Substitutions in a minibinder against the CBM-cenC domain of Arabidopsis xylanase 3

The starting design is a helical minibinder of 83 residues that has no well-defined position on its target, the CBM-cenC domain of endo-1,4-beta-xylanase 3 from Arabidopsis thaliana. Nothing here was measured experimentally; structures and binding effects alike are computational predictions.

Target sequence: KIILNPNFEDGLNNWTGRACKIVLHESMDSGKIVPLSGKVFAAATQRKDTWNGIQQEISGRFRRKRVYEVTAVVRIFGNNVTSATVQATLWVLNANKREQYIVIANVQATDKNWVELKGKFVIHGSPSRVILYLEGPP

Starting binder: SPQVEKDARAKAKLDAILELVQSGEMSNGAGMDAIAEVMDDFEVLSDLSEEEVGKINWNKMTAEELLELVIGWLERSMARHGQ

The predicted pose of the binder on its target:
Amino acid sequence: KIILNPNFEDGLNNWTGRACKIVLHESMDSGKIVPLSGKVFAAATQRKDTWNGIQQEISGRFRRKRVYEVTAVVRIFGNNVTSATVQATLWVLNANKREQYIVIANVQATDKNWVELKGKFVIHGSPSRVILYLEGPP
Amino acid sequence: SPQVEKDARAKAKLDAILELVQSGEMSNGAGMDAIAEVMDDFEVLSDLSEEEVGKINWNKMTAEELLELVIGWLERSMARHGQ
Repeated sequence: KIILNPNFEDGLNNWTGRACKIVLHESMDSGKIVPLSGKVFAAATQRKDTWNGIQQEISGRFRRKRVYEVTAVVRIFGNNVTSATVQATLWVLNANKREQYIVIANVQATDKNWVELKGKFVIHGSPSRVILYLEGPP
Repeated sequence: SPQVEKDARAKAKLDAILELVQSGEMSNGAGMDAIAEVMDDFEVLSDLSEEEVGKINWNKMTAEELLELVIGWLERSMARHGQ
């Protein structure tokens, strides 16, 4: 597995917010929102743009030209948003300093239940940095 | 040659997946997973250029489309190495 601390058992170790704040919860909305599995889930708060969300740098933990699969369960929460696209994206910084964004998967998430987001990716070059992050509603 | 034998084994597995997908016995999602496993097990992508690998759109291609692409690569590889 190339994702570290995938269930937040070590708090927020290895996870950060991409221009937003990440908070761990055991529950939200008076107990109506609980983790699908495990003890906690991460919430991206103080988001200002669609690309703001939880992220993890995965540089150097994958092999070139190997097929990897990302699986996450996602849910949205907030006023006046009952359904929205959540997307998993790789930000790739190539050795020539060019940025590349690779969409892994997207899904229509709801405020009523957890939805699985699942997709595959291949890295075929030799980038200097690779960051996996989630994107949410506007 | 060892490469031709490896490619032939990979193709045989992909042909079997194609039959299951076309018959409806295997869902598109299960097909995509099975194809990816064969590609990794046989290191199908290792000799391909970035341009060739870039033709795969994991989020938009059907299993049948991906099978056509990968089987074609294997057939061309076997033809090159069988000469």

Each mutant is compared with the parent, meaning the best design up to that point. All substitutions are in the binder.

Leu45→Gln puts a polar amide in place of a hydrophobic loop residue, whose contacts are unknown because the parent is so loosely placed. The change is computed to be unfavorable. The mutant does not settle on the target either, so a need for hydrophobic character here is only a tentative inference.

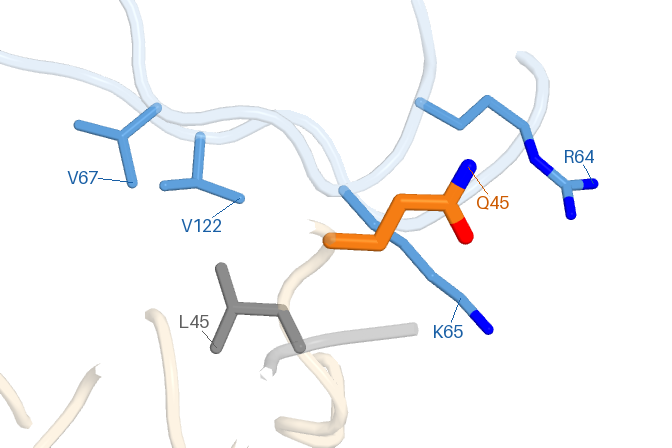
Leu45→Gln, with the old side chain in gray, the new one in orange, and target Arg64, Lys65, Val67 and Val122 in blue. Throughout, dashed lines are the polar contacts of just the one model drawn; the text counts only contacts that most of the models share.

Asp33→Tyr/Leu45→Asp trades an acid in the second helix for an aromatic ring and adds an acid to the loop. Neither original residue has a known partner. The pair is computed to be unfavorable, and with no dependable pose the cost cannot be assigned to either substitution.

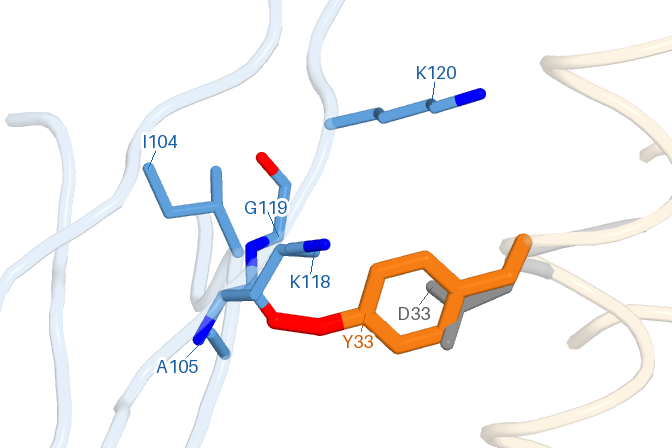
Asp33→Tyr, with the old binder laid onto the new pose, near target Ile104, Ala105, Lys118 and Lys120.

Leu45→Trp keeps the same loop position hydrophobic but makes it much bulkier. This is computed to be unfavorable. Placement remains uncertain, though the result suggests that size or shape matters as well as hydrophobicity.

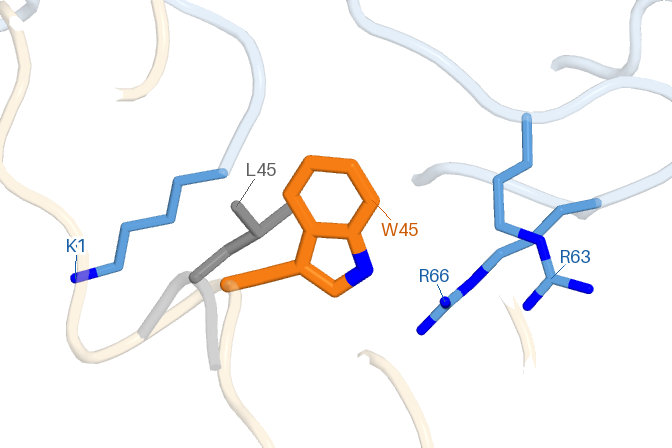
Leu45→Trp, with the old binder overlaid on the new pose, near target Lys1, Arg63 and Arg66.

Trp58→Tyr gives another loop position, also without assignable contacts, a smaller ring bearing a hydroxyl. The computed effect is unfavorable. Loss of the broad indole surface may be responsible, but there is no reliable interface to check this against.

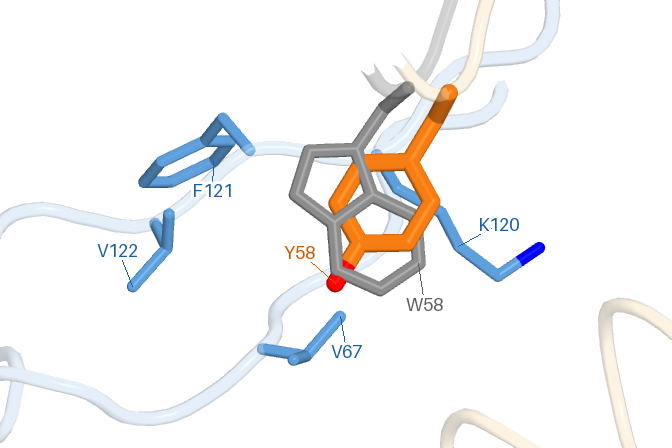
Trp58→Tyr beside target Val67, Lys120, Phe121 and Val122.

Leu48→Glu introduces a negative charge at a loop leucine with no established target neighbors. The mutant is computed to be unfavorable and remains poorly placed, leaving the cause open.

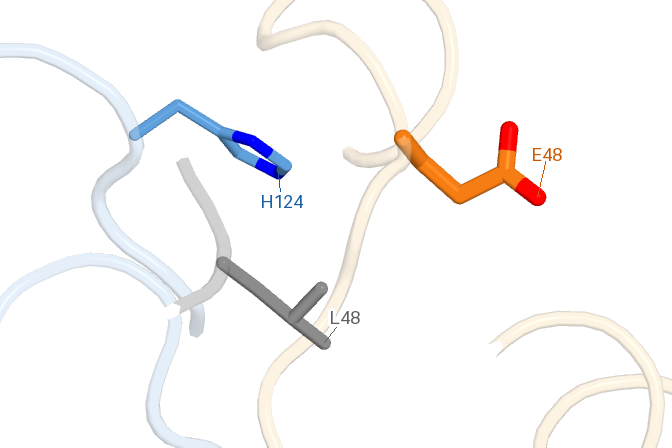
Leu48→Glu near target His124, with the old binder laid onto the new pose.

Gly29→Ser adds a small polar side chain to the second helix, where the glycine's contacts are undetermined. It is computed to be neutral and is not kept. The mutant can be placed on the target, but Ser29 makes no lasting contact with it.

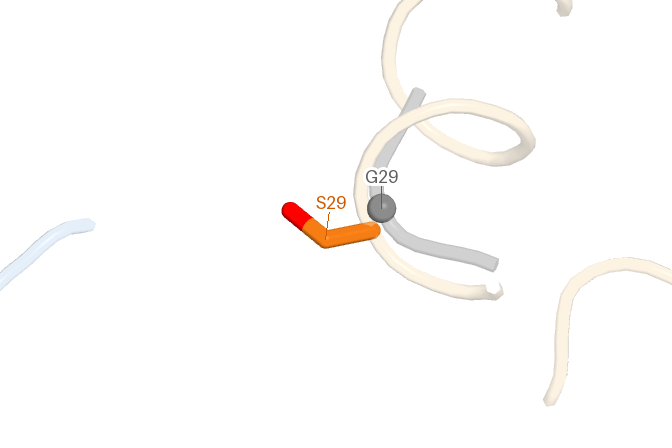
Gly29→Ser, with no target residue close enough to be drawn.

Asp40→Ile exchanges an acid in the second helix, with no identifiable partner in this parent, for a branched hydrocarbon. Predicted binding is essentially unchanged, and the pose stays unresolved.

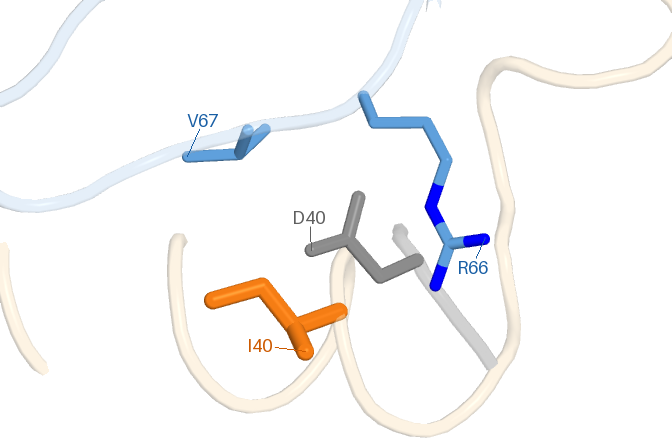
Asp40→Ile beside target Arg66 and Val67.

Ser46→Ala removes a hydroxyl from a loop residue of unknown contacts. The result is computed to be neutral, with placement still unclear. The hydroxyl appears to matter little in this parent.

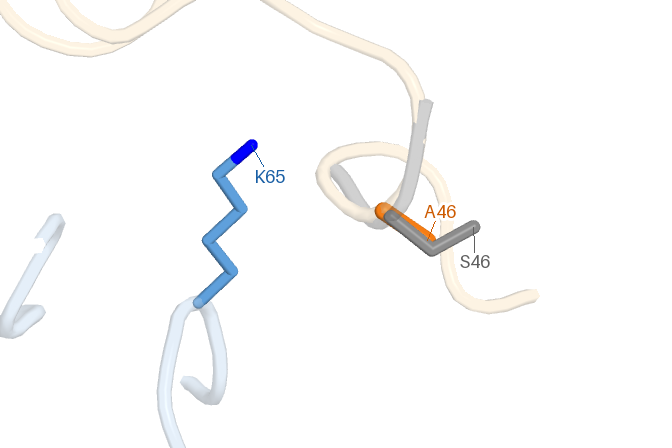
Ser46→Ala beside target Lys65.

Glu50→Gln takes the charge off a third-helix residue, likewise without defined contacts, while preserving its length. The substitution is computed to be unfavorable. No trustworthy pose emerges, but the two side chains are so similar in shape that the charge is the likely difference.

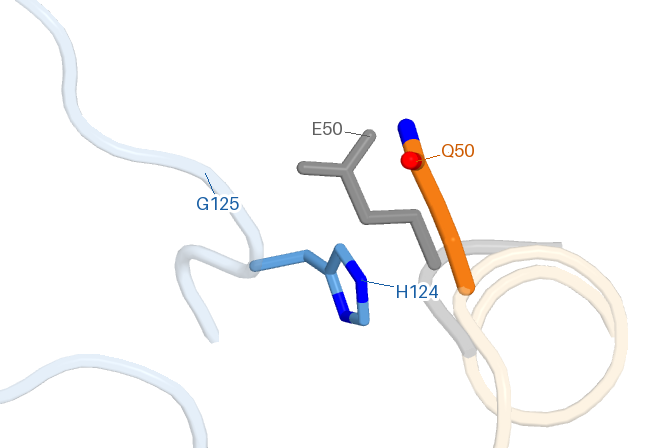
Glu50→Gln beside target His124 and Gly125.

Asn59→Tyr replaces a small loop amide, whose partners cannot be read, with a phenol ring. It is computed to make no appreciable difference, and the binder still finds no consistent position.

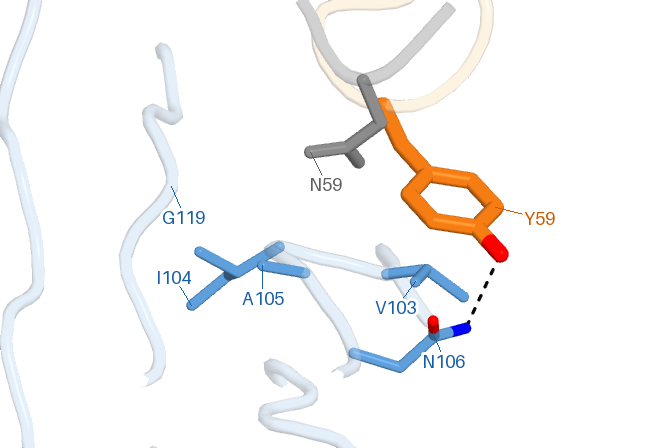
Asn59→Tyr near target Val103, Ile104, Ala105 and Asn106.

Glu50→Tyr/Asn59→Leu makes both of these positions more hydrophobic at once. Together they are computed to be unfavorable, again without a clear pose. Losing the acid would fit the Gln50 result, although the two effects cannot be separated.

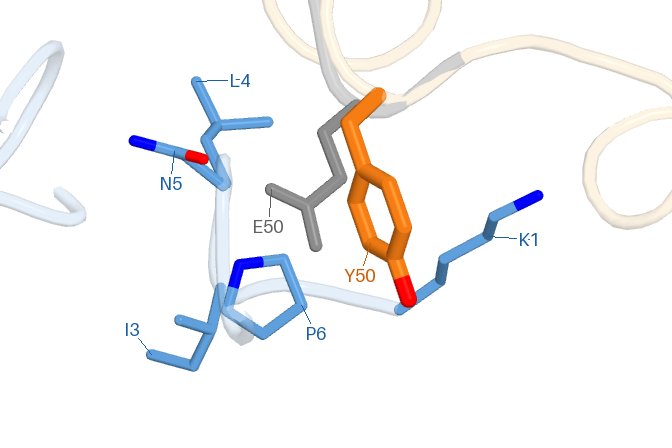
Glu50→Tyr, with the old binder overlaid on the new pose, near target Lys1, Ile3, Leu4, Asn5 and Pro6.

Glu50→Leu/Trp58→Val removes the same acid and shrinks the loop tryptophan, in the same unplaced parent. This combination is computed to be unfavorable. No contacts are available to explain it, but each position also suffers when changed alone in the earlier mutants.

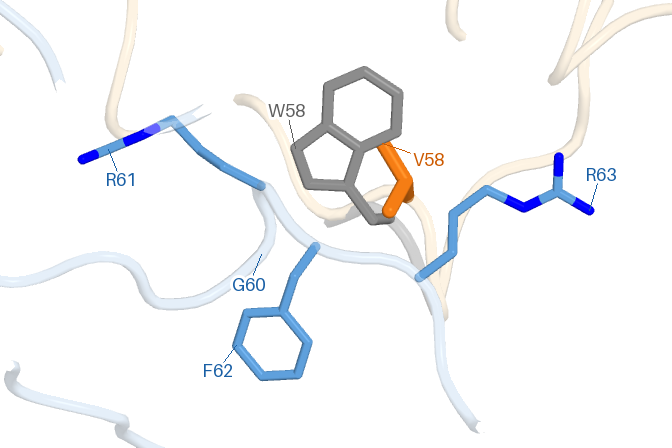
Trp58→Val, with the old binder laid onto the new pose, near target Gly60, Arg61, Phe62 and Arg63.

Leu45→Met swaps the loop leucine, its contacts still undefined, for a flexible hydrophobic chain of similar size. The exchange is computed to be neutral, so the starting design remains the parent. Met45 does rest against target Lys65 and Val122. A medium-sized nonpolar residue probably suits the valine and the hydrocarbon stem of the lysine, whereas glutamine and aspartate may be too polar and tryptophan too large.

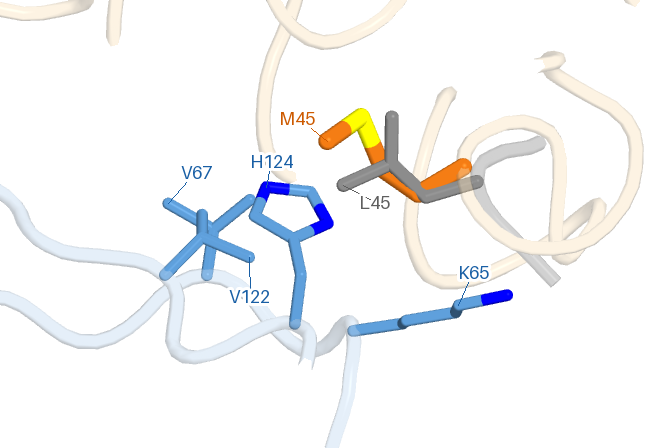
Leu45→Met among target Lys65, Val67, Val122 and His124.

Asp40→Phe puts an aromatic ring in place of the second-helix acid, which has no assigned partner. The computed effect is neutral and the pose remains uncertain. As with isoleucine, added hydrophobic surface here seems to offer this parent nothing.

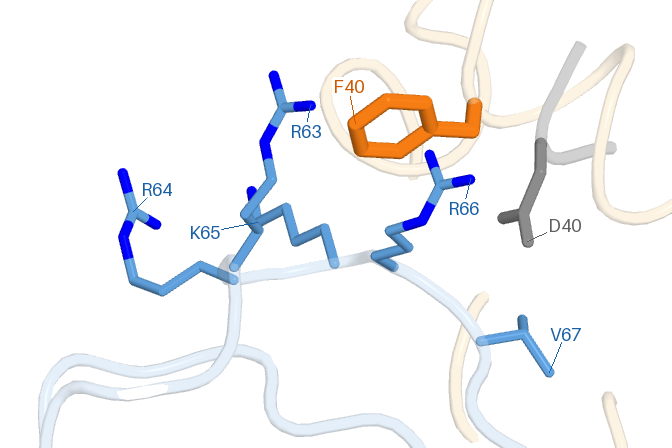
Asp40→Phe near target Arg63, Arg64, Lys65, Arg66 and Val67.

Gly29→Ser/Asn59→Phe combines the helix serine with a phenyl ring in the loop, replacing two residues without known contacts. The double mutant is computed to be favorable and becomes the parent. It has a defined pose, in which Phe59 lies along the target strand of Val103, Ile104, Ala105 and Asn106, while Ser29 has no persistent partner. Since Ser29 alone is neutral, the ring is the likelier contributor, perhaps by covering nonpolar surface on the strand. Phe59 is not tested without Ser29, however, so the gain may need both.

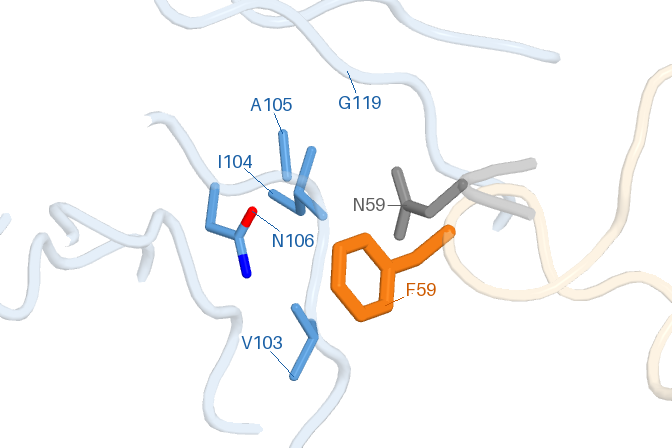
Asn59→Phe near target Val103, Ile104, Ala105 and Asn106.

Phe59→Tyr adds a single hydroxyl to the ring that covers target Val103 through Asn106. That addition is computed to be unfavorable, and Phe59 stays. The mutant loses its defined pose, possibly because the hydroxyl would have to shed water without gaining a hydrogen bond. This agrees with tyrosine's failure to help the starting design, and indicates that aromatic character alone is not enough.

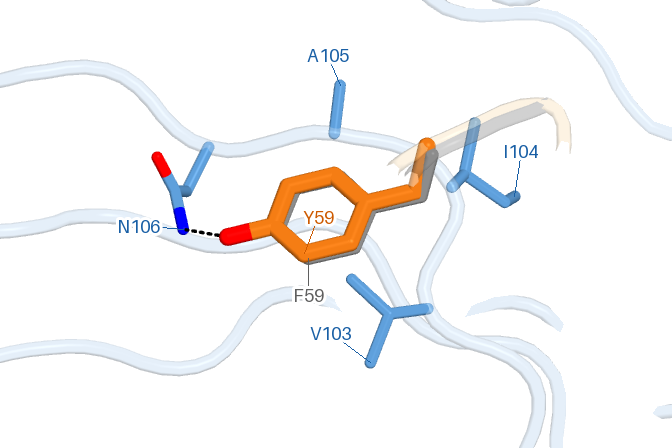
Phe59→Tyr beside target Val103, Ile104, Ala105 and Asn106.

Asp40→Asn converts an acid to its amide at a position that, in the current parent, forms a salt bridge with target Arg66. The substitution is computed to be strongly favorable and is carried forward. Asn40 sits against target Arg66 and Val67 and hydrogen bonds to the Val67 backbone. Elsewhere, binder Ala36 gains contact with Val67, while binder Glu50 loses its salt bridge to target Arg64 and binder Trp58 comes away from target Phe121.

An amide can donate a hydrogen bond as well as accept one, which a carboxylate cannot, and a bond to the backbone may seat the helix more precisely than a salt bridge to a flexible arginine. Isoleucine and phenylalanine side chains cannot make such a bond, which fits their neutral results, though those come from a different parent.

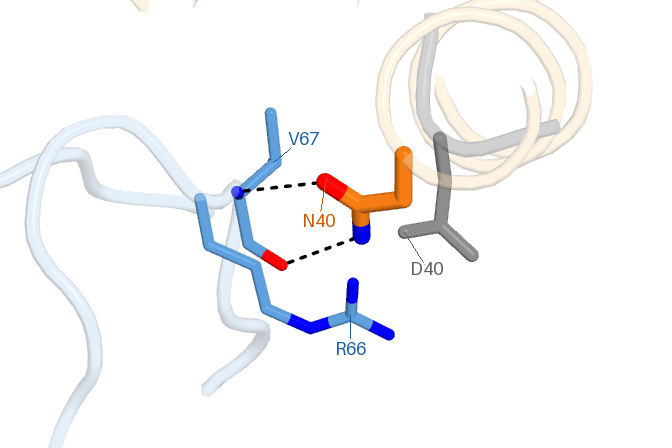
Asp40→Asn beside target Arg66 and Val67.

Glu50→Asp shortens by one methylene the third-helix acid, which now touches only target His124. The mutant is computed to be favorable and takes over as parent. Asp50 keeps the His124 contact and forms salt bridges with target Arg64 and Lys65. The shorter chain probably holds its charge in a better place for this basic loop, with less flexibility to give up on binding.

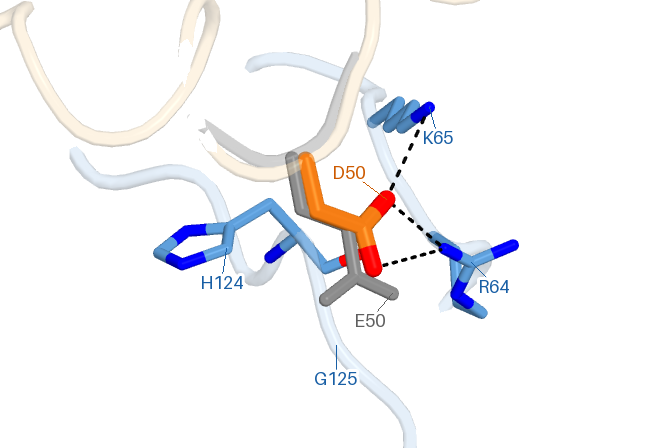
Glu50→Asp among target Arg64, Lys65, His124 and Gly125.

Asp50→Thr puts a small, uncharged polar residue where the acid pairs with target Arg64 and Lys65 and touches His124. The change is computed to be unfavorable, so Asp50 is retained. Thr50 still meets His124, but both salt bridges disappear, and binder Phe59 also loses contact with target Ile104. The missing charge is the likely cause, consistent with the earlier mutants carrying glutamine, tyrosine or leucine here.

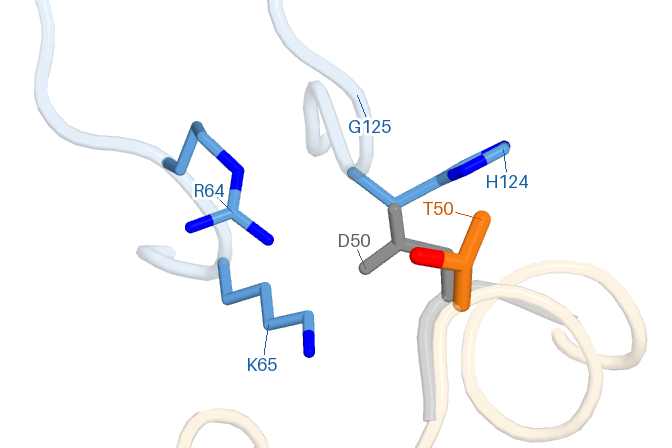
Asp50→Thr among target Arg64, Lys65, His124 and Gly125.

The best design of the series is Gly29→Ser/Asp40→Asn/Glu50→Asp/Asn59→Phe. It is computed to be far more favorable than the start, and its interface is predicted with moderate confidence.

Its sequence: SPQVEKDARAKAKLDAILELVQSGEMSNSAGMDAIAEVMNDFEVLSDLSDEEVGKINWFKMTAEELLELVIGWLERSMARHGQ

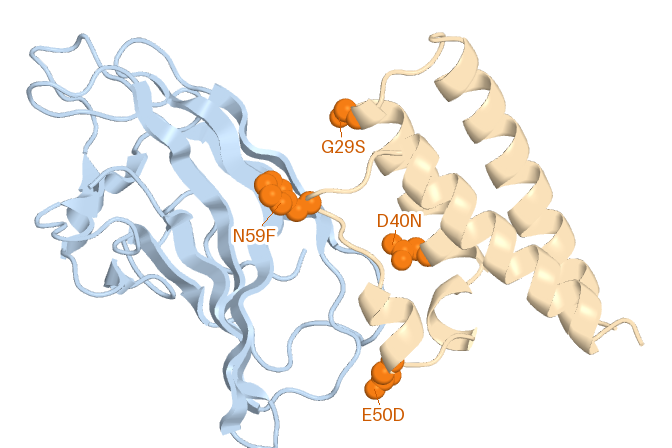
The whole final complex, with the target in pale blue, the binder in pale orange and the side chains that differ from the start as orange spheres.

The predictions favor a binder that covers the target's strands with nonpolar side chains and meets its basic loop with well-placed acids. The best-supported choices are phenylalanine at binder position 59, against target Val103 through Asn106; asparagine at 40, bonded to the backbone of target Val67; and aspartate at 50, paired with target Arg64 and Lys65. Position 45 favors leucine or methionine against target Lys65 and Val122, and position 58 favors tryptophan, which spans target Val67, Lys120 and Val122. Those last two preferences come from the poorly placed starting design and are less certain.

Other modelled contacts support this core, though their individual worth is not established. Binder Ala36 lies against target Val67 and Lys120, binder Val53 meets target Lys65 and His124, and the backbone of binder Leu48 hydrogen bonds to Lys65. Binder Glu43 pairs with target Arg63, and binder Asp33 pairs with target Lys118 and Lys120 despite lying near the like charge of target Glu69.

The predictions argue against removing the charge at 50, adding a hydroxyl to the ring at 59, shrinking Trp58, placing glutamate at 48, or making 45 polar or very bulky. They also do not favor an acid beside every basic residue of the target: at position 40, a neutral amide that reaches the backbone is predicted to do much better than a salt bridge.